User: How can a nanobody grip a site made mostly of beta strands, where aromatic side chains lie among acidic and polar ones? The target is a lipocalin-like domain-containing protein from Methylocystaceae.

Target sequence: MFASHRACVSEIERQYADDQRRIAEKTVEADGSSRETSLETSGIERTGTNDVRYQATIWYHHGRVRTDLGKIETSHSFETRLQECKGAMLHMSGETGYTLSTFEPWKKSAP

Starting nanobody: QVQLQESGGGLVQAGGSLRLSCAASGSTSNIFRMGWYRQAPGKQRELVAAIFRNGLTLYANSVKGRFTISRDNAANTVYLQMNSLKPEDTAVYYCNVLQRISGKPHQEYWGQGTQVTVSS

Predicted complex (target, then binder):
């Protein structure tokens, strides 16, 4: 529990700012491997007089060169975030996971 | 495996309304998020709205107050009510489903997409 509602909201604001800093446009390496991070959120929402909510999904997208298979292995991981201030009390929940990999043909000159 | 059936798109004048639906069938246990993404010509695909198993909803800022996502409690069907449509809402809308599989990678499913065109 925080010292105040304002202090609880400040922690949510800190988390939101941190999540925003994680956003990274897709970069593709010379060998065809890749990374991208995206953030899906409605931002920080007031849901009542002393109620504030932050709900987000952070996606991590990876392409990894599998030279043993001659393929690019594409995978995605995510974390969901729900943070709520009910007065000065912060409630948090979330889930992490990853999706099944998919595979695409690999060529060295691919962007 | 989960199969998605989308419907409800079309052409509508600005200020009008459309209702999209997406029915999930097959092995639908442990679906924890259903929602809609859209992609306009020349733009990246973006989240429009999502609804979680616990009933919480999430909306893109550009659609808040105009769009409402809901879920049929008895069916694995998600709806997107789109009111006060603007030309900027013109896009292909895709249903998306996330399913938790115990001890295995989570599954992500996409619909084939439905066109929404909003004329001025």
């Amino acid at each position: 529990m925080f010292a105040s509602h304002r202090a609880c909201v400040s922690e949510i604001e800190r988390q939101y700012a941190d999540d925003q800093r994680r956003i990274a446009e897709k970069t593709v390496e010379a060998d065809g491997s890749s990374r991208e991070t995206s953030l899906e959120t409605s931002g920080i929402e007031r849901t009542g007089t002393n109620d504030v909510r932050y709900q987000a999904t952070i996606w991590y997208h990876h392409g990894r060169v599998r030279t043993d298979l001659g393929k690019i292995e594409t995978s995605h991981s995510f974390e969901t975030r729900l943070q709520e201030c009910k007065g000065a009390m912060l409630h948090m929940s979330g889930e992490t996971g990853y999706t099944l990999s998919t595979f695409e043909p690999w060529k060295k000159s691919a962007p | 495996q989960v199969q998605l059936q989308e419907s409800g798109g079309g052409l509508v004048q600005a200020g009008g309304s459309l209702r999209l639906s997406c029915a999930a069938s097959g092995s639908t246990s442990n679906i924890f998020r259903m929602g809609w993404y859209r992609q306009a010509p020349g733009k990246q695909r973006e989240l429009v709205a999502a609804i979680f198993r616990n009933g919480l909803t999430l909306y893109a800022n550009s659609v808040k107050g105009r769009f409402t996502i809901s879920r049929d409690n008895a069916a694995n069907t998600v709806y997107l009510q789109m009111n006060s449509l603007k030309p900027e809402d013109t896009a292909v809308y895709y249903c998306n489903v996330l399913q938790r599989i115990s001890g295995k990678p989570h599954q992500e499913y996409w619909g084939q997409g439905t066109q929404v065109t909003v004329s001025s």

Reply: Such a surface generally calls for covering nonpolar patches while giving buried polar groups a partner. All structures and binding effects here are model predictions, with no measurement behind them. Numbering is sequential along each chain, rather than by an antibody scheme.

User: The starting nanobody is the current lead. What does F32G do in its CDR1?

Reply: It is expected to reduce affinity. Binder F32 rests against target F78 and E95, and glycine leaves no side chain to fill that space. The variant has no reliable predicted placement, so lost packing is an inference.

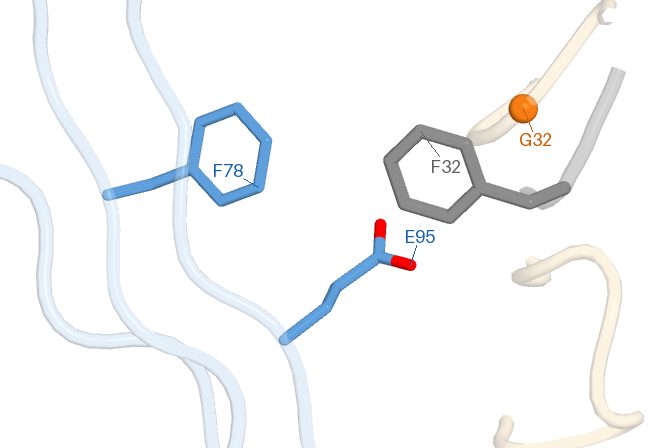
F32G beside target F78 and E95, with the old side chain gray, the new one orange and target residues blue. In every panel, a dashed line is a polar contact in that particular model; the text counts only contacts that most of the models share.

User: What about Y59E+L98M, in CDR2 and CDR3?

Reply: Together they are expected to reduce affinity. Binder Y59 only grazes target T41 and S42, while L98 leans on target W59. Added charge or a more flexible side chain could be responsible, but the pose becomes uncertain and neither edit is isolated.

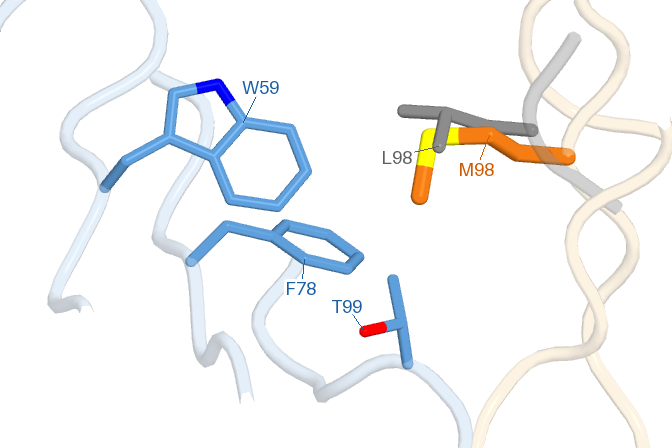
L98M near target W59, F78 and T99.

User: And R33I in CDR1?

Reply: Affinity is expected to fall. Binder R33 forms a salt bridge with target E40 and a hydrogen bond to target T57. Isoleucine can make neither, which may explain why no dependable pose emerges.

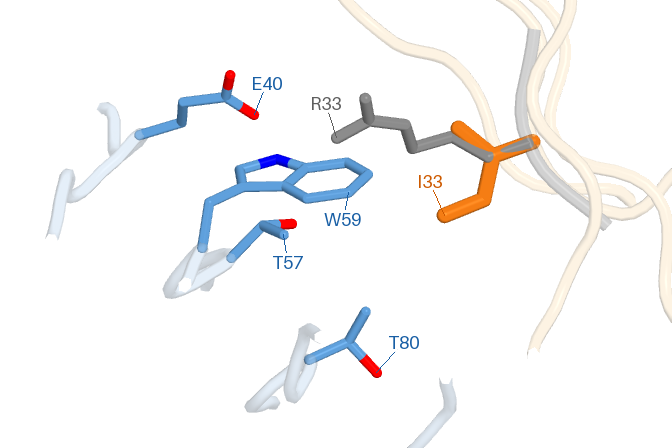
R33I laid onto the earlier pose, near target E40, T57, W59 and T80.

User: How does F52L+L58Q fare in CDR2?

Reply: This step is expected to reduce affinity. Binder F52 covers target Q55 and T80, and L58 meets target T41 and Q55. A smaller side chain and a more polar one may jointly weaken that cover, though the new arrangement is unresolved.

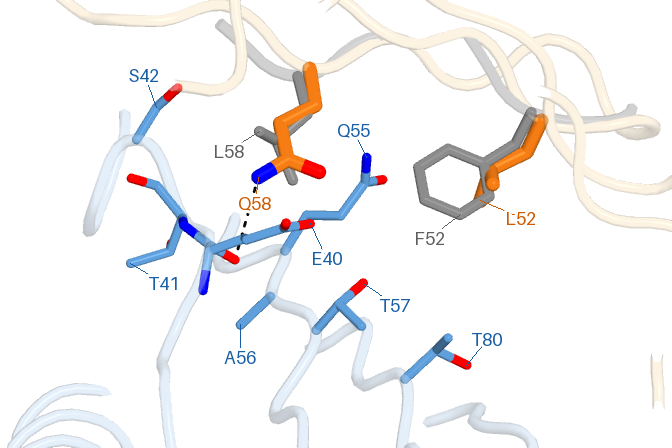
F52L+L58Q near target E40, T41, S42, Q55 and T57.

User: What happens with L98P?

Reply: Lower affinity is expected, with no trustworthy pose. Proline probably cannot reach target W59 as leucine does, and it also restricts the backbone at the base of CDR3.

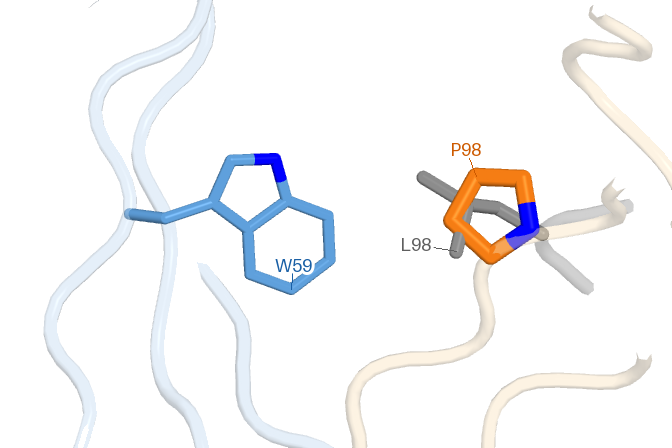
L98P laid onto the earlier pose, beside target W59.

User: And L98V?

Reply: Valine is also expected to reduce affinity, and its placement is uncertain. It is nonpolar but shorter than leucine, so it may fall short of target W59.

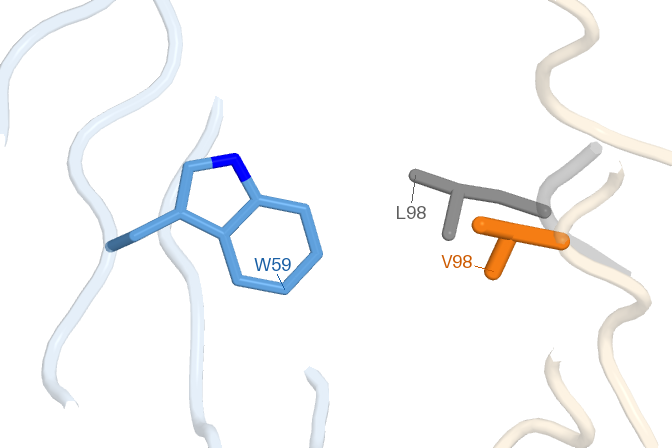
L98V beside target W59.

User: What about L98W?

Reply: The expectation is again reduced affinity, without a settled pose. Tryptophan may crowd target W59. With smaller residues also losing, shape seems to matter beyond hydrophobicity.

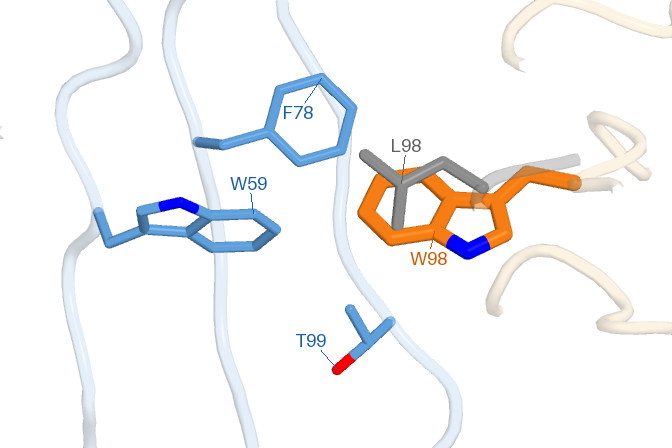
L98W near target W59, F78 and T99.

User: What does F32Y+T57A do?

Reply: The pair is expected to reduce affinity. Tyrosine adds a hydroxyl to the ring touching target F78 and E95. Binder T57 bonds to target Q55 through its backbone, which alanine retains in principle. With the pose in doubt, the cause stays open.

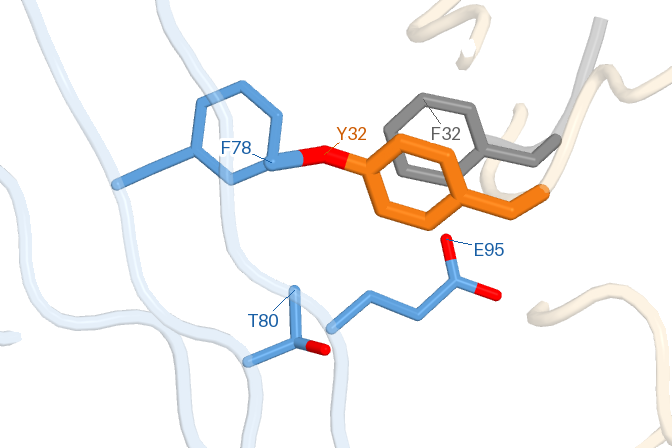
F32Y near target F78, T80 and E95.

User: And K104F in CDR3?

Reply: Affinity is expected to stay about the same. Binder K104 only brushes target Y98, and phenylalanine finds no lasting partner. Binder L56 gains contact with target R53, but the current lead is unchanged.

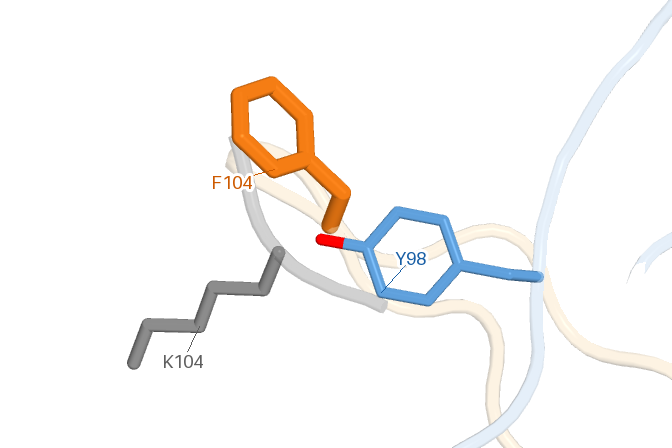
K104F beside target Y98.

User: How does R33N fare?

Reply: It is expected to reduce affinity, leaving the pose unclear. Asparagine can form hydrogen bonds, but it is short and neutral, so it cannot replace the salt bridge to target E40.

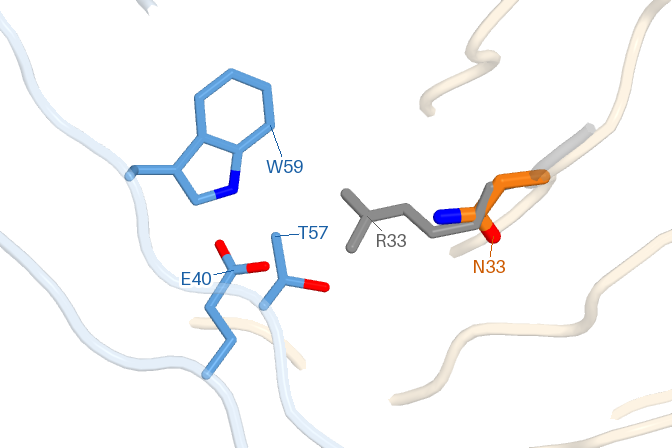
R33N laid onto the earlier pose, near target E40, T57 and W59.

User: What about F32M?

Reply: This edit is expected to enhance affinity greatly, and it enters the current lead. Methionine keeps the contact with target F78 and drops the one with E95. Binder L98 now also reaches target F78 and L56 meets target Q55, while R33 loses its hydrogen bond to target T57. A flexible nonpolar chain may let the surfaces settle together better than a rigid ring does, while supplying the bulk glycine lacks.

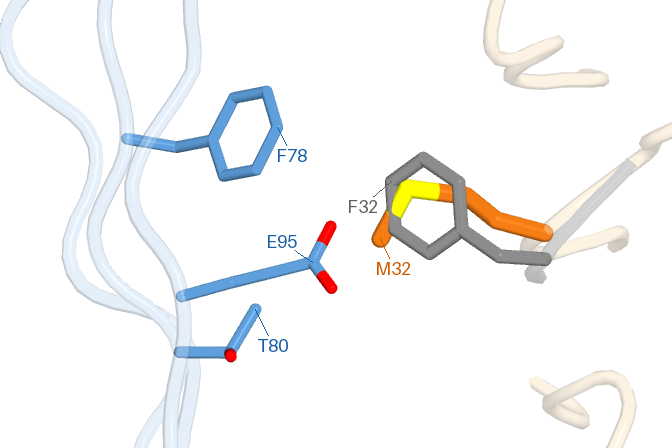
F32M near target F78, T80 and E95.

User: On that background, what does R33S+L98M do?

Reply: A large reduction in affinity is expected, with no credible pose. Serine gives up the salt bridge to target E40, and methionine replaces the leucine touching target W59 and F78. This step cannot separate their effects.

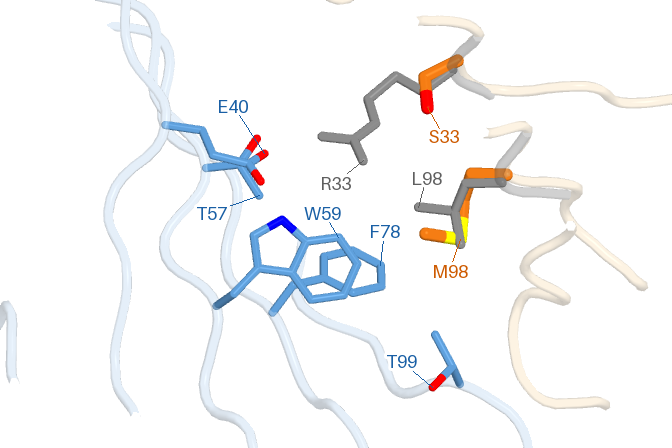
R33S+L98M laid onto the earlier pose, near target E40, T57, W59, F78 and T99.

User: And L98N?

Reply: It is expected to reduce affinity sharply. Asparagine is near leucine's size, but its polar amide probably suits the rings of target W59 and F78 poorly. The model cannot place this variant firmly.

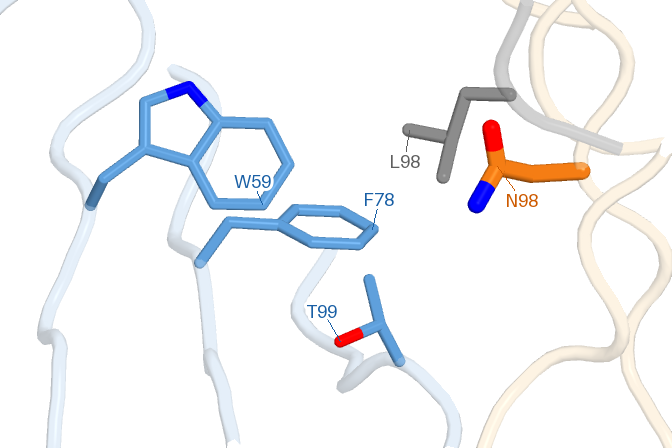
L98N near target W59, F78 and T99.

User: What happens with Y59Q?

Reply: Little change in affinity is expected, so the current lead stays. Binder Y59 now bonds to target S42 through its backbone, and glutamine does the same, suggesting the ring is dispensable. In CDR3, E108 replaces P105 against target T99, and H106 loses its backbone bond to target L100.

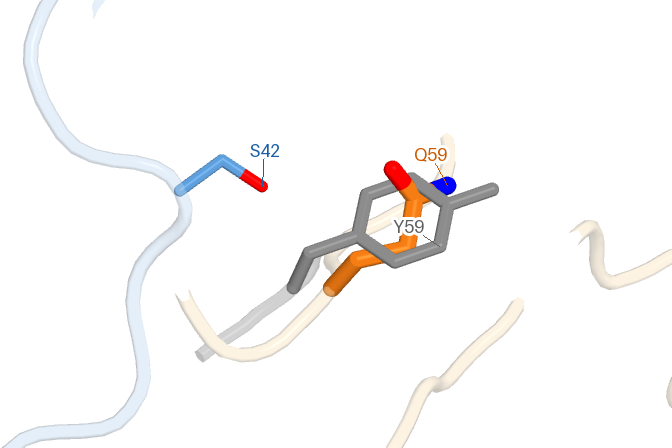
Y59Q beside target S42.

User: How about F52M?

Reply: Expected affinity is essentially unchanged, and the edit is not kept. The ring's contact with target Q55 gives way to glancing contact with Q55 and T57, so that packing appears to contribute little.

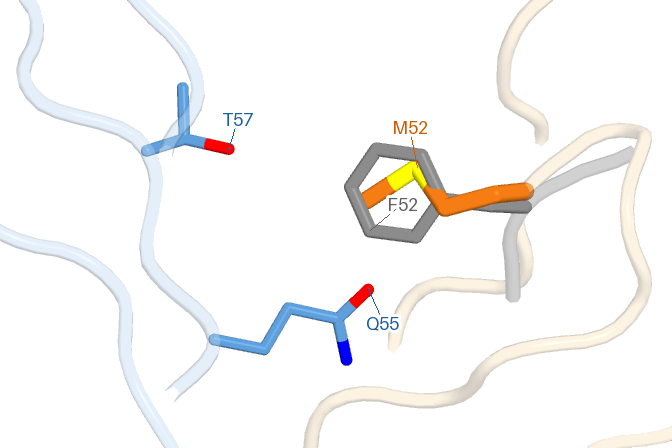
F52M near target Q55 and T57.

User: And R33M?

Reply: Affinity is expected to drop steeply, with the pose undetermined. Methionine has much of arginine's length but no charge, suggesting that reach alone does not satisfy target E40.

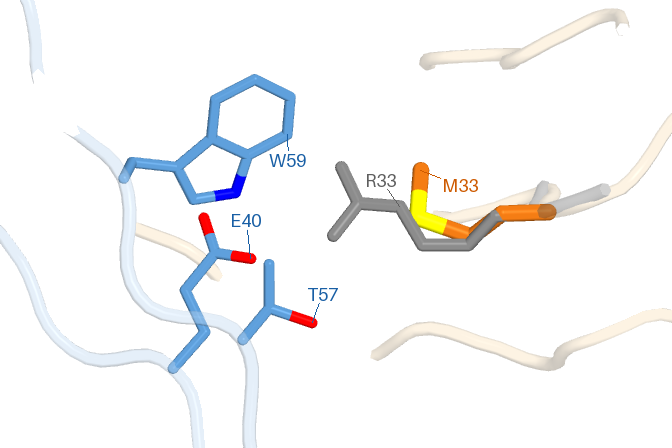
R33M laid onto the earlier pose, near target E40, T57 and W59.

User: What does R33S do alone?

Reply: It too is expected to reduce affinity greatly, and yields no convincing pose. Serine cannot form the salt bridge to target E40, and this edit suffices for a large loss without L98M.

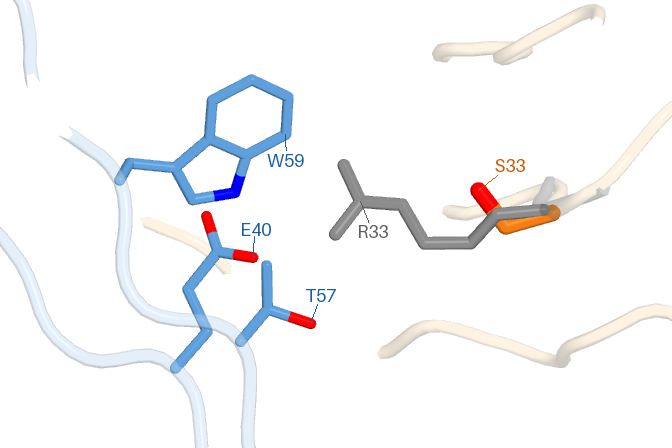
R33S laid onto the earlier pose, near target E40, T57 and W59.

User: What about K104R+H106F in CDR3?

Reply: The pair is expected to enhance affinity, and both edits join the current lead. Where lysine has no lasting contact, R104 lies against target Y98 and bonds to it backbone to backbone. F106 keeps histidine's contact with target F78 and its backbone bonds to Y98 and L100, and adds contact with G97. The loop may fit this strand more closely, though neither edit can take sole credit.

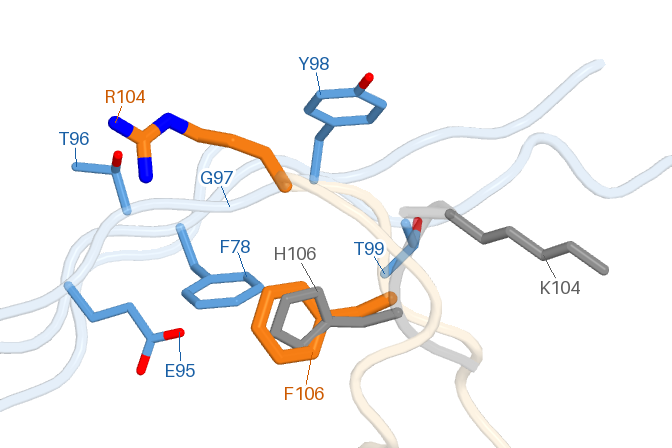
K104R+H106F near target F78, E95, T96, G97, Y98 and T99.

User: And P105L?

Reply: Enhanced affinity is expected, and the edit is carried forward. Proline touches target Y98, while leucine touches both Y98 and L100. Binder R104 gains a hydrogen bond to target T96, and Q107 meets target L100. Longer nonpolar reach and a freer backbone may both help.

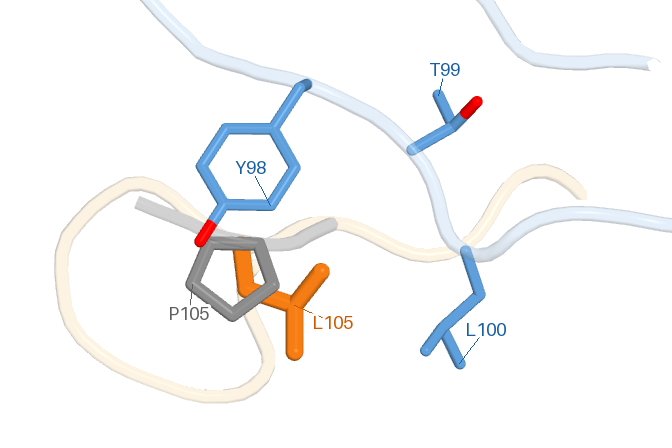
P105L near target Y98, T99 and L100.

User: Which design is best overall?

Reply: The one carrying F32M+K104R+P105L+H106F. It is expected to enhance affinity greatly over the start, and its interface is predicted with confidence.

Final nanobody: QVQLQESGGGLVQAGGSLRLSCAASGSTSNIMRMGWYRQAPGKQRELVAAIFRNGLTLYANSVKGRFTISRDNAANTVYLQMNSLKPEDTAVYYCNVLQRISGRLFQEYWGQGTQVTVSS

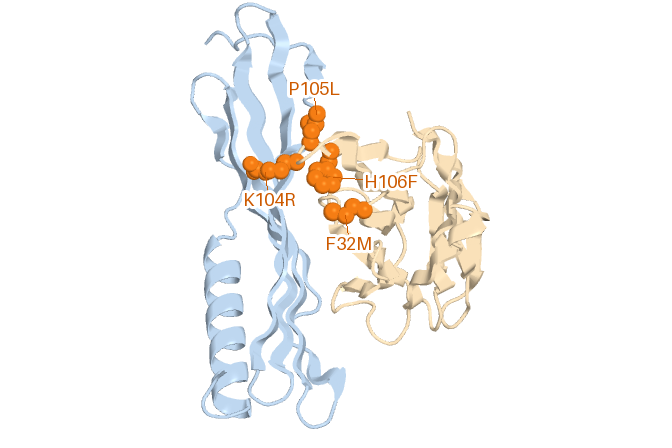
The final complex, with the target pale blue, the binder pale orange and side chains that differ from the start as orange spheres.

User: What does this target want from a binder?

Reply: The predictions favor arginine at binder position 33, paired with target E40, and nonpolar cover for target W59 and F78, with leucine at 98 and flexible methionine at 32. They also favor a CDR3 that pairs with the backbone of target Y98 and L100, carrying arginine at 104 together with phenylalanine at 106, and leucine at 105.

Other modelled contacts persist but are untested: binder Y37 and L47 meet target E40, while binder K64 and R100 form salt bridges with target E45 and E95, respectively. Binder position 52 tolerates methionine and 59 tolerates glutamine.

The predictions argue against removing the charge at 33, stripping the side chain at 32, or replacing leucine 98 with something smaller, bulkier or polar.